# Reshaping a nanobody against chlamydial dihydroneopterin aldolase

The starting design was a 117-residue nanobody modelled against dihydroneopterin aldolase, a folate-pathway enzyme, from Chlamydiia.

Target: MLGIVGFKNYRLSCIIGVYPYERKHPQELSIDVCYEIDFALITLSDDLSKAVCYASLAEFCSQVAQEGAYQMLETLAHELVLKLADKFSLHWVKVMIRKEKAISLASCTFVELEYGNRLST

Starting nanobody: QVQLVESGGGLVQPGGSLRLSCAASRSLDDLAFMGWYRQAPGKERESVASHFSFDYISYADSVKGRFTISRDNAKNTVYLQMNSLKPEDTAVYYCTTTEFPTGRRSWGQGTQVTVSS

Modelled complex:
Amino acid sequence: MLGIVGFKNYRLSCIIGVYPYERKHPQELSIDVCYEIDFALITLSDDLSKAVCYASLAEFCSQVAQEGAYQMLETLAHELVLKLADKFSLHWVKVMIRKEKAISLASCTFVELEYGNRLST
Amino acid sequence: QVQLVESGGGLVQPGGSLRLSCAASRSLDDLAFMGWYRQAPGKERESVASHFSFDYISYADSVKGRFTISRDNAKNTVYLQMNSLKPEDTAVYYCTTTEFPTGRRSWGQGTQVTVSS
Repeated sequence: MLGIVGFKNYRLSCIIGVYPYERKHPQELSIDVCYEIDFALITLSDDLSKAVCYASLAEFCSQVAQEGAYQMLETLAHELVLKLADKFSLHWVKVMIRKEKAISLASCTFVELEYGNRLST
Repeated sequence: QVQLVESGGGLVQPGGSLRLSCAASRSLDDLAFMGWYRQAPGKERESVASHFSFDYISYADSVKGRFTISRDNAKNTVYLQMNSLKPEDTAVYYCTTTEFPTGRRSWGQGTQVTVSS
């Protein structure tokens, strides 16, 4: 019994971008993460110690973004999916990263990237 | 490339204190952050404390309130003050950084911290 879980609109502050002012001033990003899990493995015991903690996933995203100080959102997204999959043993993970208005009439720019293989097709 | 040199590890009794140092070969202003990771035998390397540019500081929950990270810009050095040490703090402690503008990640060689009676 496979399903998708995750979180949306996790806000973090990091250095991101190429312009000189962006290299000196942190900017806020909003991140969605979703991943596939086997609900039978988790719900058999109702045991938090066997589940991937959303807070741990979110904190790790902050760590990767803040330590990386990346220039491109694409690079951050690539690093996040690989490191999340490795750290939390995820067979499939997808991230969406939103950066505040870089285009005056758009609400944000974004990158969406997934890694791995869904077992539920 | 930035070179990182750690020092200050050793053997200490539970409840004791140690201060780790990490000297960088470049100005700390050229680095996105300076941080400490640790790795116990058979475990994954984990973040302990990080001092980011703009004075933002992050700690792992397991060390919050016991460990303090600080920096000395004149010496290009970051310190980790470790108080109230526990046996579970036993690990090799690594200093790490990311350089501006390249994004290159660098690691020190590590310093052993052992907490045992």

Residues are numbered sequentially along each chain, not by an antibody scheme. All structures and binding outcomes here were computed, and none was measured.

The nanobody sat against a target helix and its neighboring loops. Its Phe33 (CDR1), Tyr37 (framework), Phe52 (CDR2), Thr98 and Arg105 (both CDR3) surrounded the target's Glu67, while Phe100 (CDR3) lay against the target's Ile15, Arg23 and Ala69. Each round made swaps in the parent, the best nanobody up to that point.

## Round 1: Ala32Val/Phe33Arg

In CDR1, Ala32 grazed target Ala69 and Phe33 rested on target Glu67. The pair was computed to be unfavorable. No reliable pose emerged, so any pairing of arginine with the glutamate remained unconfirmed.

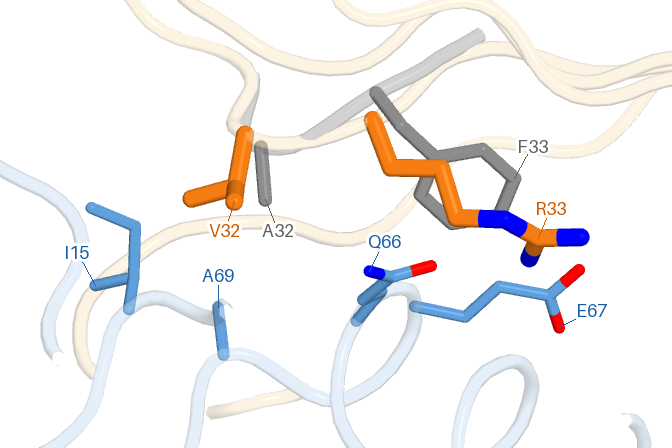
Ala32Val/Phe33Arg overlaid on the parent's pose near target Gln66, Glu67 and Ala69, with old side chains gray, new ones orange and target residues blue. Only one of the repeated predictions is pictured each time, with dashes for its possible hydrogen bonds; the description keeps to bonds found in a majority of the models.

## Round 2: Ser58Arg/Phe100Ile

Ser58 in CDR2 had no lasting contact, while Phe100 touched target Ile15, Arg23 and Ala69. This variant was predicted to bind far more tightly and became the parent. Arg58 reached the target helix, forming a salt bridge with Glu59, packing on Gln63 and hydrogen-bonding to Gln66. Ile100 kept contact with target Arg23 and added a backbone hydrogen bond to it. The longer reach at 58 plausibly helped, though either swap could have contributed.

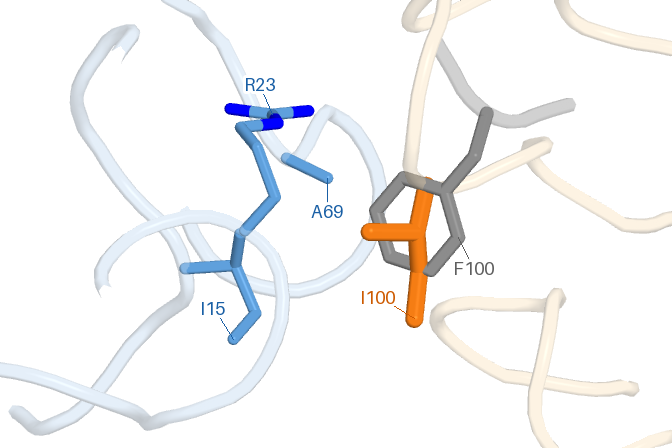
Phe100Ile beside target Ile15, Arg23 and Ala69.

## Round 3: Phe54Asp/Gly103Arg/Arg105Lys

Phe54 in CDR2 leaned on target Pro26. In CDR3, Gly103 skimmed target Arg23, Gly68 and Ala69, and Arg105 formed a salt bridge with target Glu67. Binding was predicted to weaken. Arg103 gained contacts along the target's Gly68 to Tyr70, but Asp54 lost touch and Lys105 hardly reached Glu67, perhaps outweighing that gain.

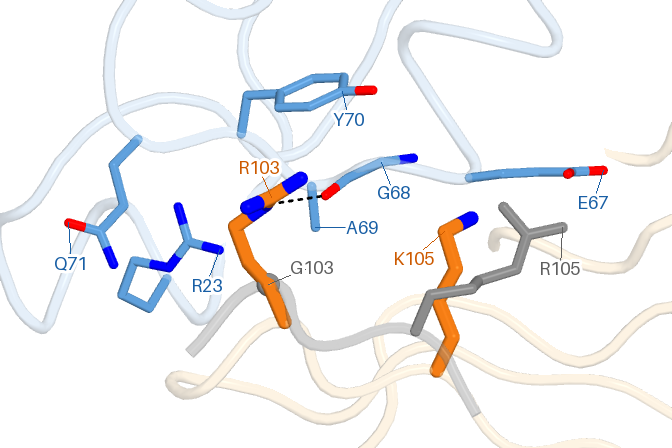
Gly103Arg/Arg105Lys near target Glu67, Gly68, Ala69 and Tyr70.

## Round 4: Asp30Tyr/Tyr56Pro/Arg58Leu

Asp30 in CDR1 paired with target Lys24, Tyr56 in CDR2 brushed target Gln66, and Arg58 held the helix. The set was computed to be strongly unfavorable, with no dependable pose. Leucine cannot reproduce arginine's polar bonds, and proline may have strained the backbone.

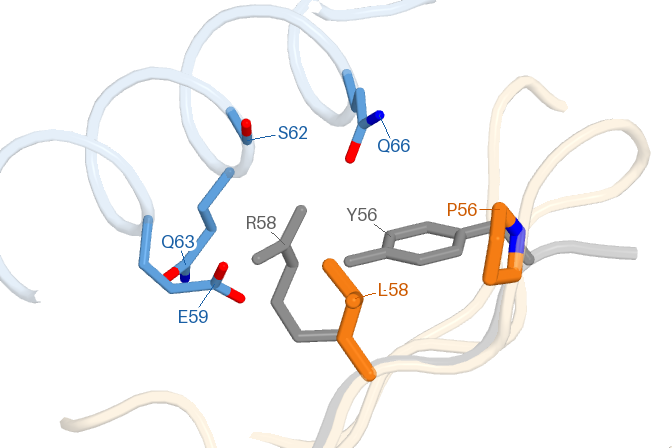
Arg58Leu/Tyr56Pro overlaid on the parent's pose near target Glu59, Gln63 and Gln66.

## Round 5: Phe33Tyr/Arg104Lys/Arg105Lys

Phe33 and Arg105 both met target Glu67, while Arg104 in CDR3 had no stable partner. The variant was predicted to bind more weakly. Tyr33 and Lys105 kept the same interactions and Lys104 stayed free, so the contacts did not explain the decline.

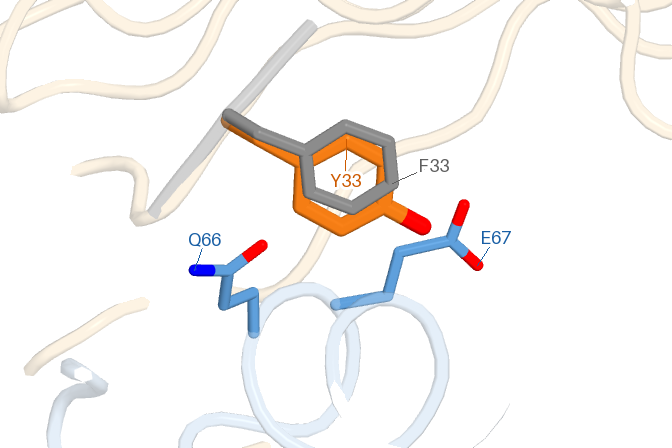
Phe33Tyr beside target Gln66 and Glu67.

## Round 6: Phe33Arg/Tyr56Asn/Thr102Asn

Phe33 packed against target Glu67, while Tyr56 and CDR3's Thr102 only grazed target Gln66 and Gln71, respectively. Predicted binding was much weaker, and the pose was uncertain. This second such result with Arg33 suggested that opposite charge was a poor substitute for the ring.

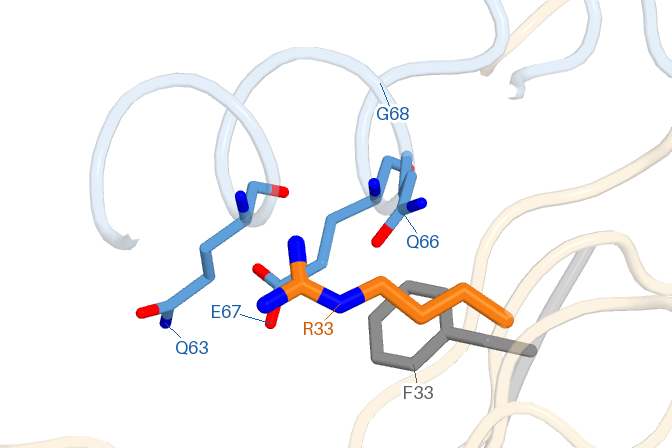
Phe33Arg overlaid on the parent's pose near target Gln66 and Glu67.

## Round 7: Leu28Phe/Ile100Phe/Pro101Gly

Leu28 in CDR1 made no steady contact, Ile100 engaged target Arg23, and Pro101 lightly touched target Arg23 and Gln71. These swaps were computed to be unfavorable. Phe28 stayed free, Phe100 packed on target Ile15 and Arg23 without the backbone bond, and Gly101 bonded to target Gln71. Glycine may have loosened CDR3.

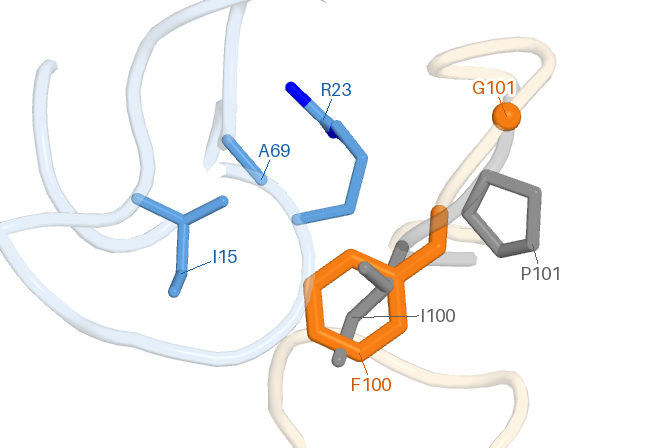
Ile100Phe/Pro101Gly near target Ile15, Arg23 and Ala69.

## Round 8: Asp30Ser/Thr102Ser

Asp30 had its salt bridge to target Lys24, and Thr102 skimmed target Gln71. Predicted binding was essentially unchanged, and the parent stayed. Ser102 behaved like threonine and Ser30 lost the bridge, which was therefore probably dispensable.

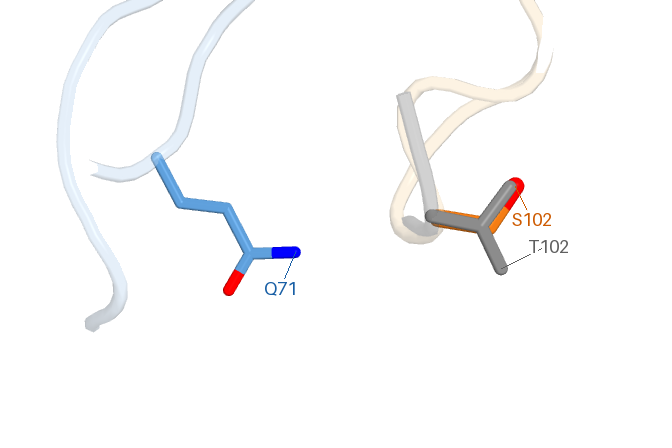
Thr102Ser beside target Gln71.

## Round 9: Tyr56Asn/Thr102Ser/Gly103Asn

All three old residues made only glancing contacts: Tyr56 with target Gln66, Thr102 with target Gln71, and Gly103 with target Arg23, Gly68 and Ala69. The variant was predicted to bind more tightly and was carried forward. Asn56 still brushed Gln66, Ser102 made a backbone hydrogen bond to Arg23, and Asn103 extended its light contact to target Tyr70 and Gln71. CDR3 may have settled more closely against the target.

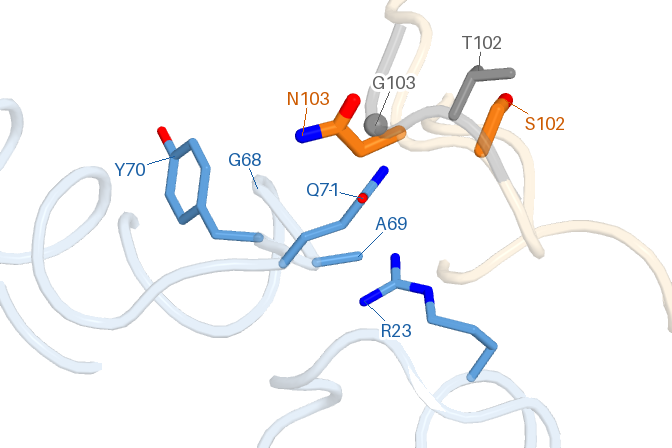
Gly103Asn/Thr102Ser near target Arg23, Ala69, Tyr70 and Gln71.

## Round 10: Pro101Asp/Ser102Asp

Both old residues bonded to target Arg23 through the backbone, and Pro101 also packed on it. The change was computed to be roughly neutral and was not kept. Neither aspartate paired with the arginine, and both merely grazed target Gln71. Ile100 regained its backbone bond to Arg23, possibly compensating.

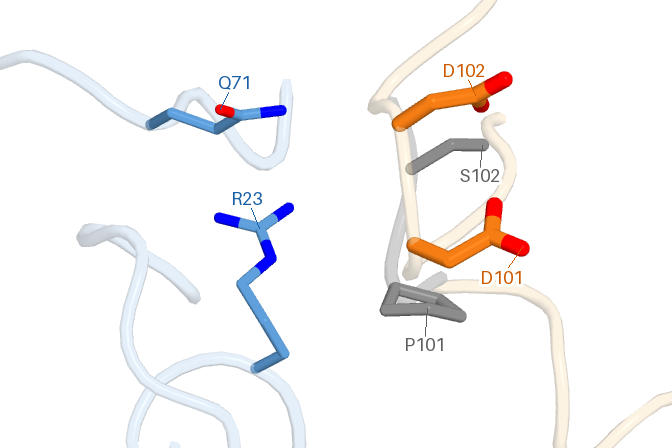
Pro101Asp/Ser102Asp near target Arg23 and Gln71.

## Round 11: Phe54Glu/Arg58His/Arg104Lys

Phe54 rested on target Pro26, Arg58 bonded to target Glu59 and Gln66, and Arg104 was free. This combination was computed to be favorable and became the parent. His58 both hydrogen-bonded to and packed on target Glu59 and Gln63, while Asn56 picked up the bond to Gln66. Glu54 and Lys104 had no steady partners, so the compact polar ring was a likely, though unisolated, source of the gain.

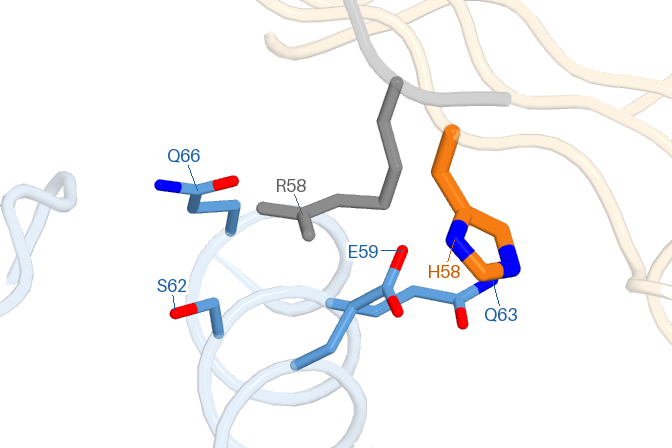
Arg58His beside target Glu59, Gln63 and Gln66.

## Round 12: Phe52His/Asn56Thr/Thr98Asn

Phe52 covered target Gln66 and Glu67, Asn56 bonded to Gln66, and Thr98 bonded to the Glu67 backbone. The variant was predicted to bind far more weakly and could not be placed with confidence. Disturbing three contacts on two adjacent target residues may have been too much.

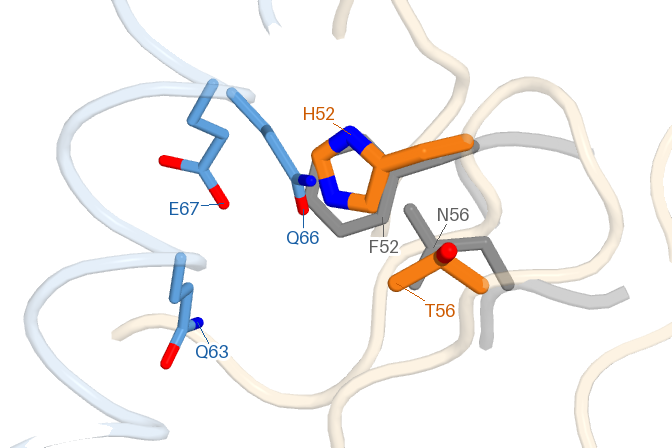
Phe52His/Asn56Thr overlaid on the parent's pose near target Gln63, Gln66 and Glu67.

## Round 13: Phe33Asn/Thr98Lys/Pro101Tyr

Phe33 and Thr98 held target Glu67, and Pro101 held target Arg23. The trio was computed to be highly unfavorable. Asn33 and Lys98 found hydrogen bonds to the target backbone and Tyr101 met target Lys24, but the nanobody shifted. Its Tyr37 and Phe52 stopped packing on Glu67, a loss the new bonds apparently could not repay.

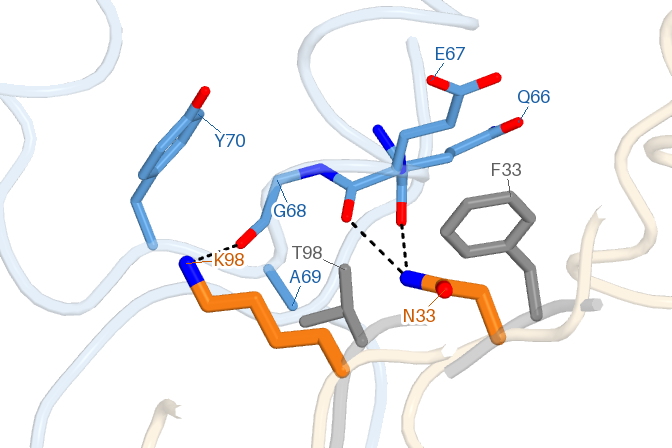
Thr98Lys/Phe33Asn near target Gln66, Glu67 and Gly68.

## Round 14: Ile100Asn/Pro101Gly

Ile100 packed on target Ile15 and Arg23, and Pro101 packed on and bonded to Arg23. Predicted binding weakened sharply. Asn100 made a backbone bond to Arg23, but both positions lost their packing, suggesting that nonpolar contact mattered here.

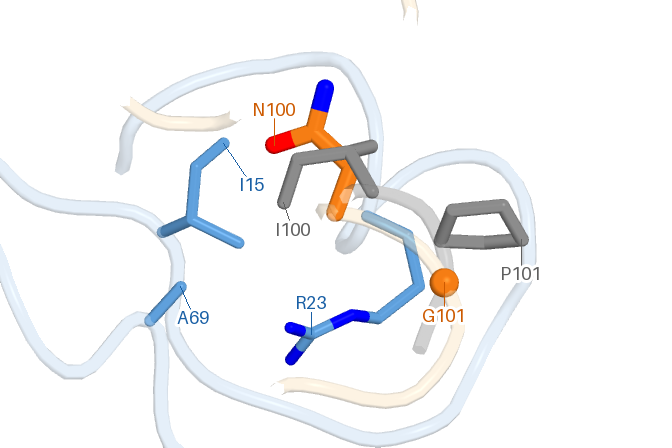
Ile100Asn/Pro101Gly near target Ile15 and Arg23.

## Round 15: Ser50Pro/His58Phe/Ile100Leu

Ser50 in CDR2 bonded to target Glu67, His58 to target Glu59 and Gln63, and Ile100 lay on target Ile15 and Arg23. Much weaker binding was predicted, with no trustworthy pose. Proline and phenylalanine lack the hydrogen-bonding groups they replaced, a plausible cause that left leucine's own effect unknown.

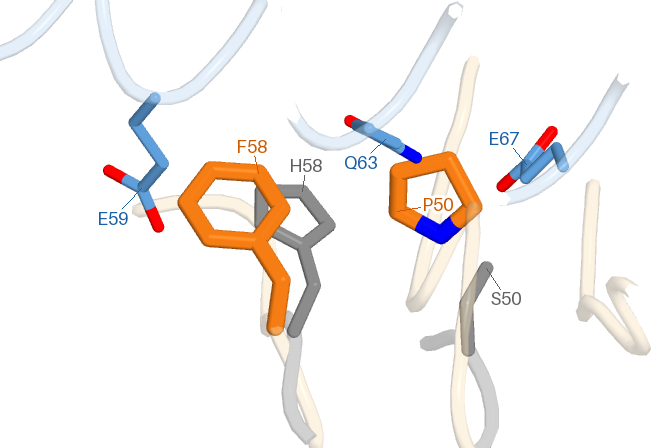
His58Phe/Ser50Pro overlaid on the parent's pose near target Glu59, Gln63 and Glu67.

## Round 16: Ser102Thr/Asn103Gln

Ser102 brushed target Gln71, and Asn103 sat on target Ala69. The pair was computed to be unfavorable. Thr102 lost contact, Gln103 reached the target's Gly68 backbone and Tyr70, and Ile100 came off target Ile15. The larger side chains may have nudged CDR3 out of position.

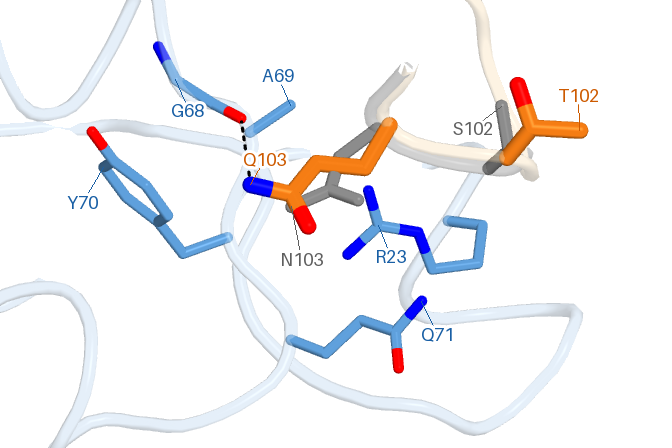
Asn103Gln/Ser102Thr near target Gly68, Ala69, Tyr70 and Gln71.

## Round 17: Ala32Val/Ser50Asn/Ile100Phe

Ala32 grazed target Gln66 and Ala69, Ser50 bonded to target Glu67, and Ile100 touched target Ile15 and Arg23. The variant was predicted to bind far more weakly. Val32 packed on Ala69, and Asn50 and Phe100 kept their predecessors' partners. However, the nanobody's Asn56, His58 and Pro101 each lost a hydrogen bond while Tyr37 gained one, so added bulk may have disturbed the wider fit.

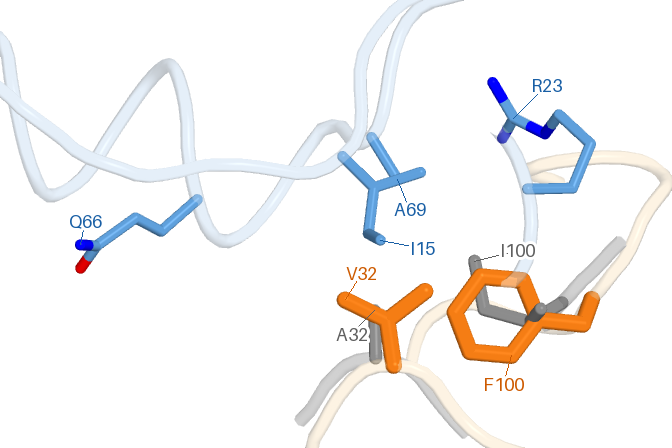
Ile100Phe/Ala32Val near target Ile15, Arg23, Gln66 and Ala69.

## Round 18: Ser50Tyr/Thr98Asn/Ile100Gln

Ser50 and Thr98 bonded to target Glu67, while Ile100 packed on target Ile15 and Arg23. The swaps were computed to be unfavorable. Tyr50 turned to target Gln66, Asn98 bonded to the target backbone at Glu67 and Gly68, and Gln100 traded packing for a hydrogen bond to Arg23. The pose moved, separating the nanobody's Phe52 from Glu67 and Asn56 from Gln66, which probably offset the new bonds.

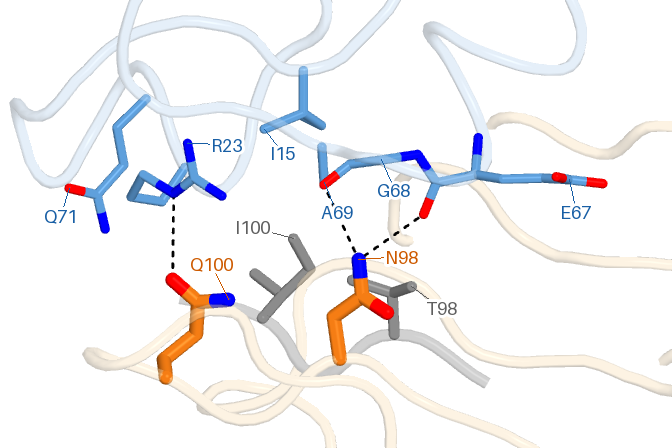
Thr98Asn/Ile100Gln near target Ile15, Arg23, Glu67 and Gly68.

## The resulting nanobody

The best design came from round 11 and carried Phe54Glu/Tyr56Asn/Ser58His/Phe100Ile/Thr102Ser/Gly103Asn/Arg104Lys. It had a confidently modelled interface and was predicted to bind far more tightly than the start.

Final nanobody: QVQLVESGGGLVQPGGSLRLSCAASRSLDDLAFMGWYRQAPGKERESVASHFSEDNIHYADSVKGRFTISRDNAKNTVYLQMNSLKPEDTAVYYCTTTEIPSNKRSWGQGTQVTVSS

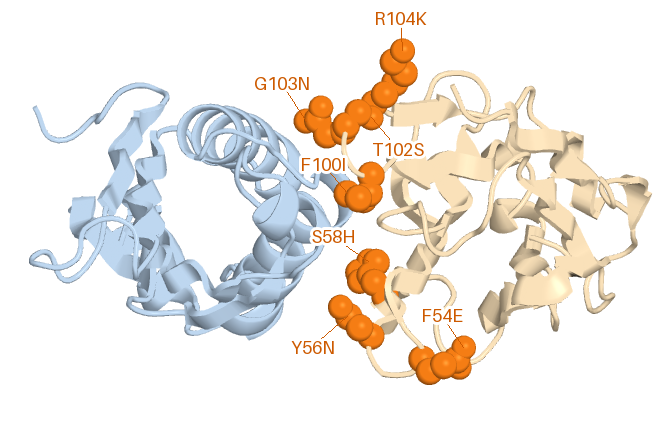
The final complex, with the target pale blue, the nanobody pale orange and side chains differing from the start as orange spheres.

## What this target wants

The predictions favored keeping target Glu67 enclosed by the nanobody's aromatic Phe33, Tyr37 and Phe52, with hydrogen bonds from small Ser50 and Thr98 and a salt bridge from Arg105. Along the same helix, they favored a polar side chain at nanobody position 58 able to reach target Glu59 and Gln63. Histidine featured in the best design, with Asn56 bonding to target Gln66.

In CDR3, they favored nonpolar Ile100 and Pro101 against the target's Ile15 and Arg23 patch, followed by compact Ser102 and Asn103. Contacts from nanobody positions 30 and 54 appeared dispensable.

Swaps always came in groups, so individual blame is tentative. Still, the predictions argued against arginine at 33, replacing Ser50 or Thr98, nonpolar residues at 58, polar or aromatic ones at 100, and glycine at 101. Extra hydrogen bonds brought no predicted benefit when the packing around target Glu67 or Arg23 was lost.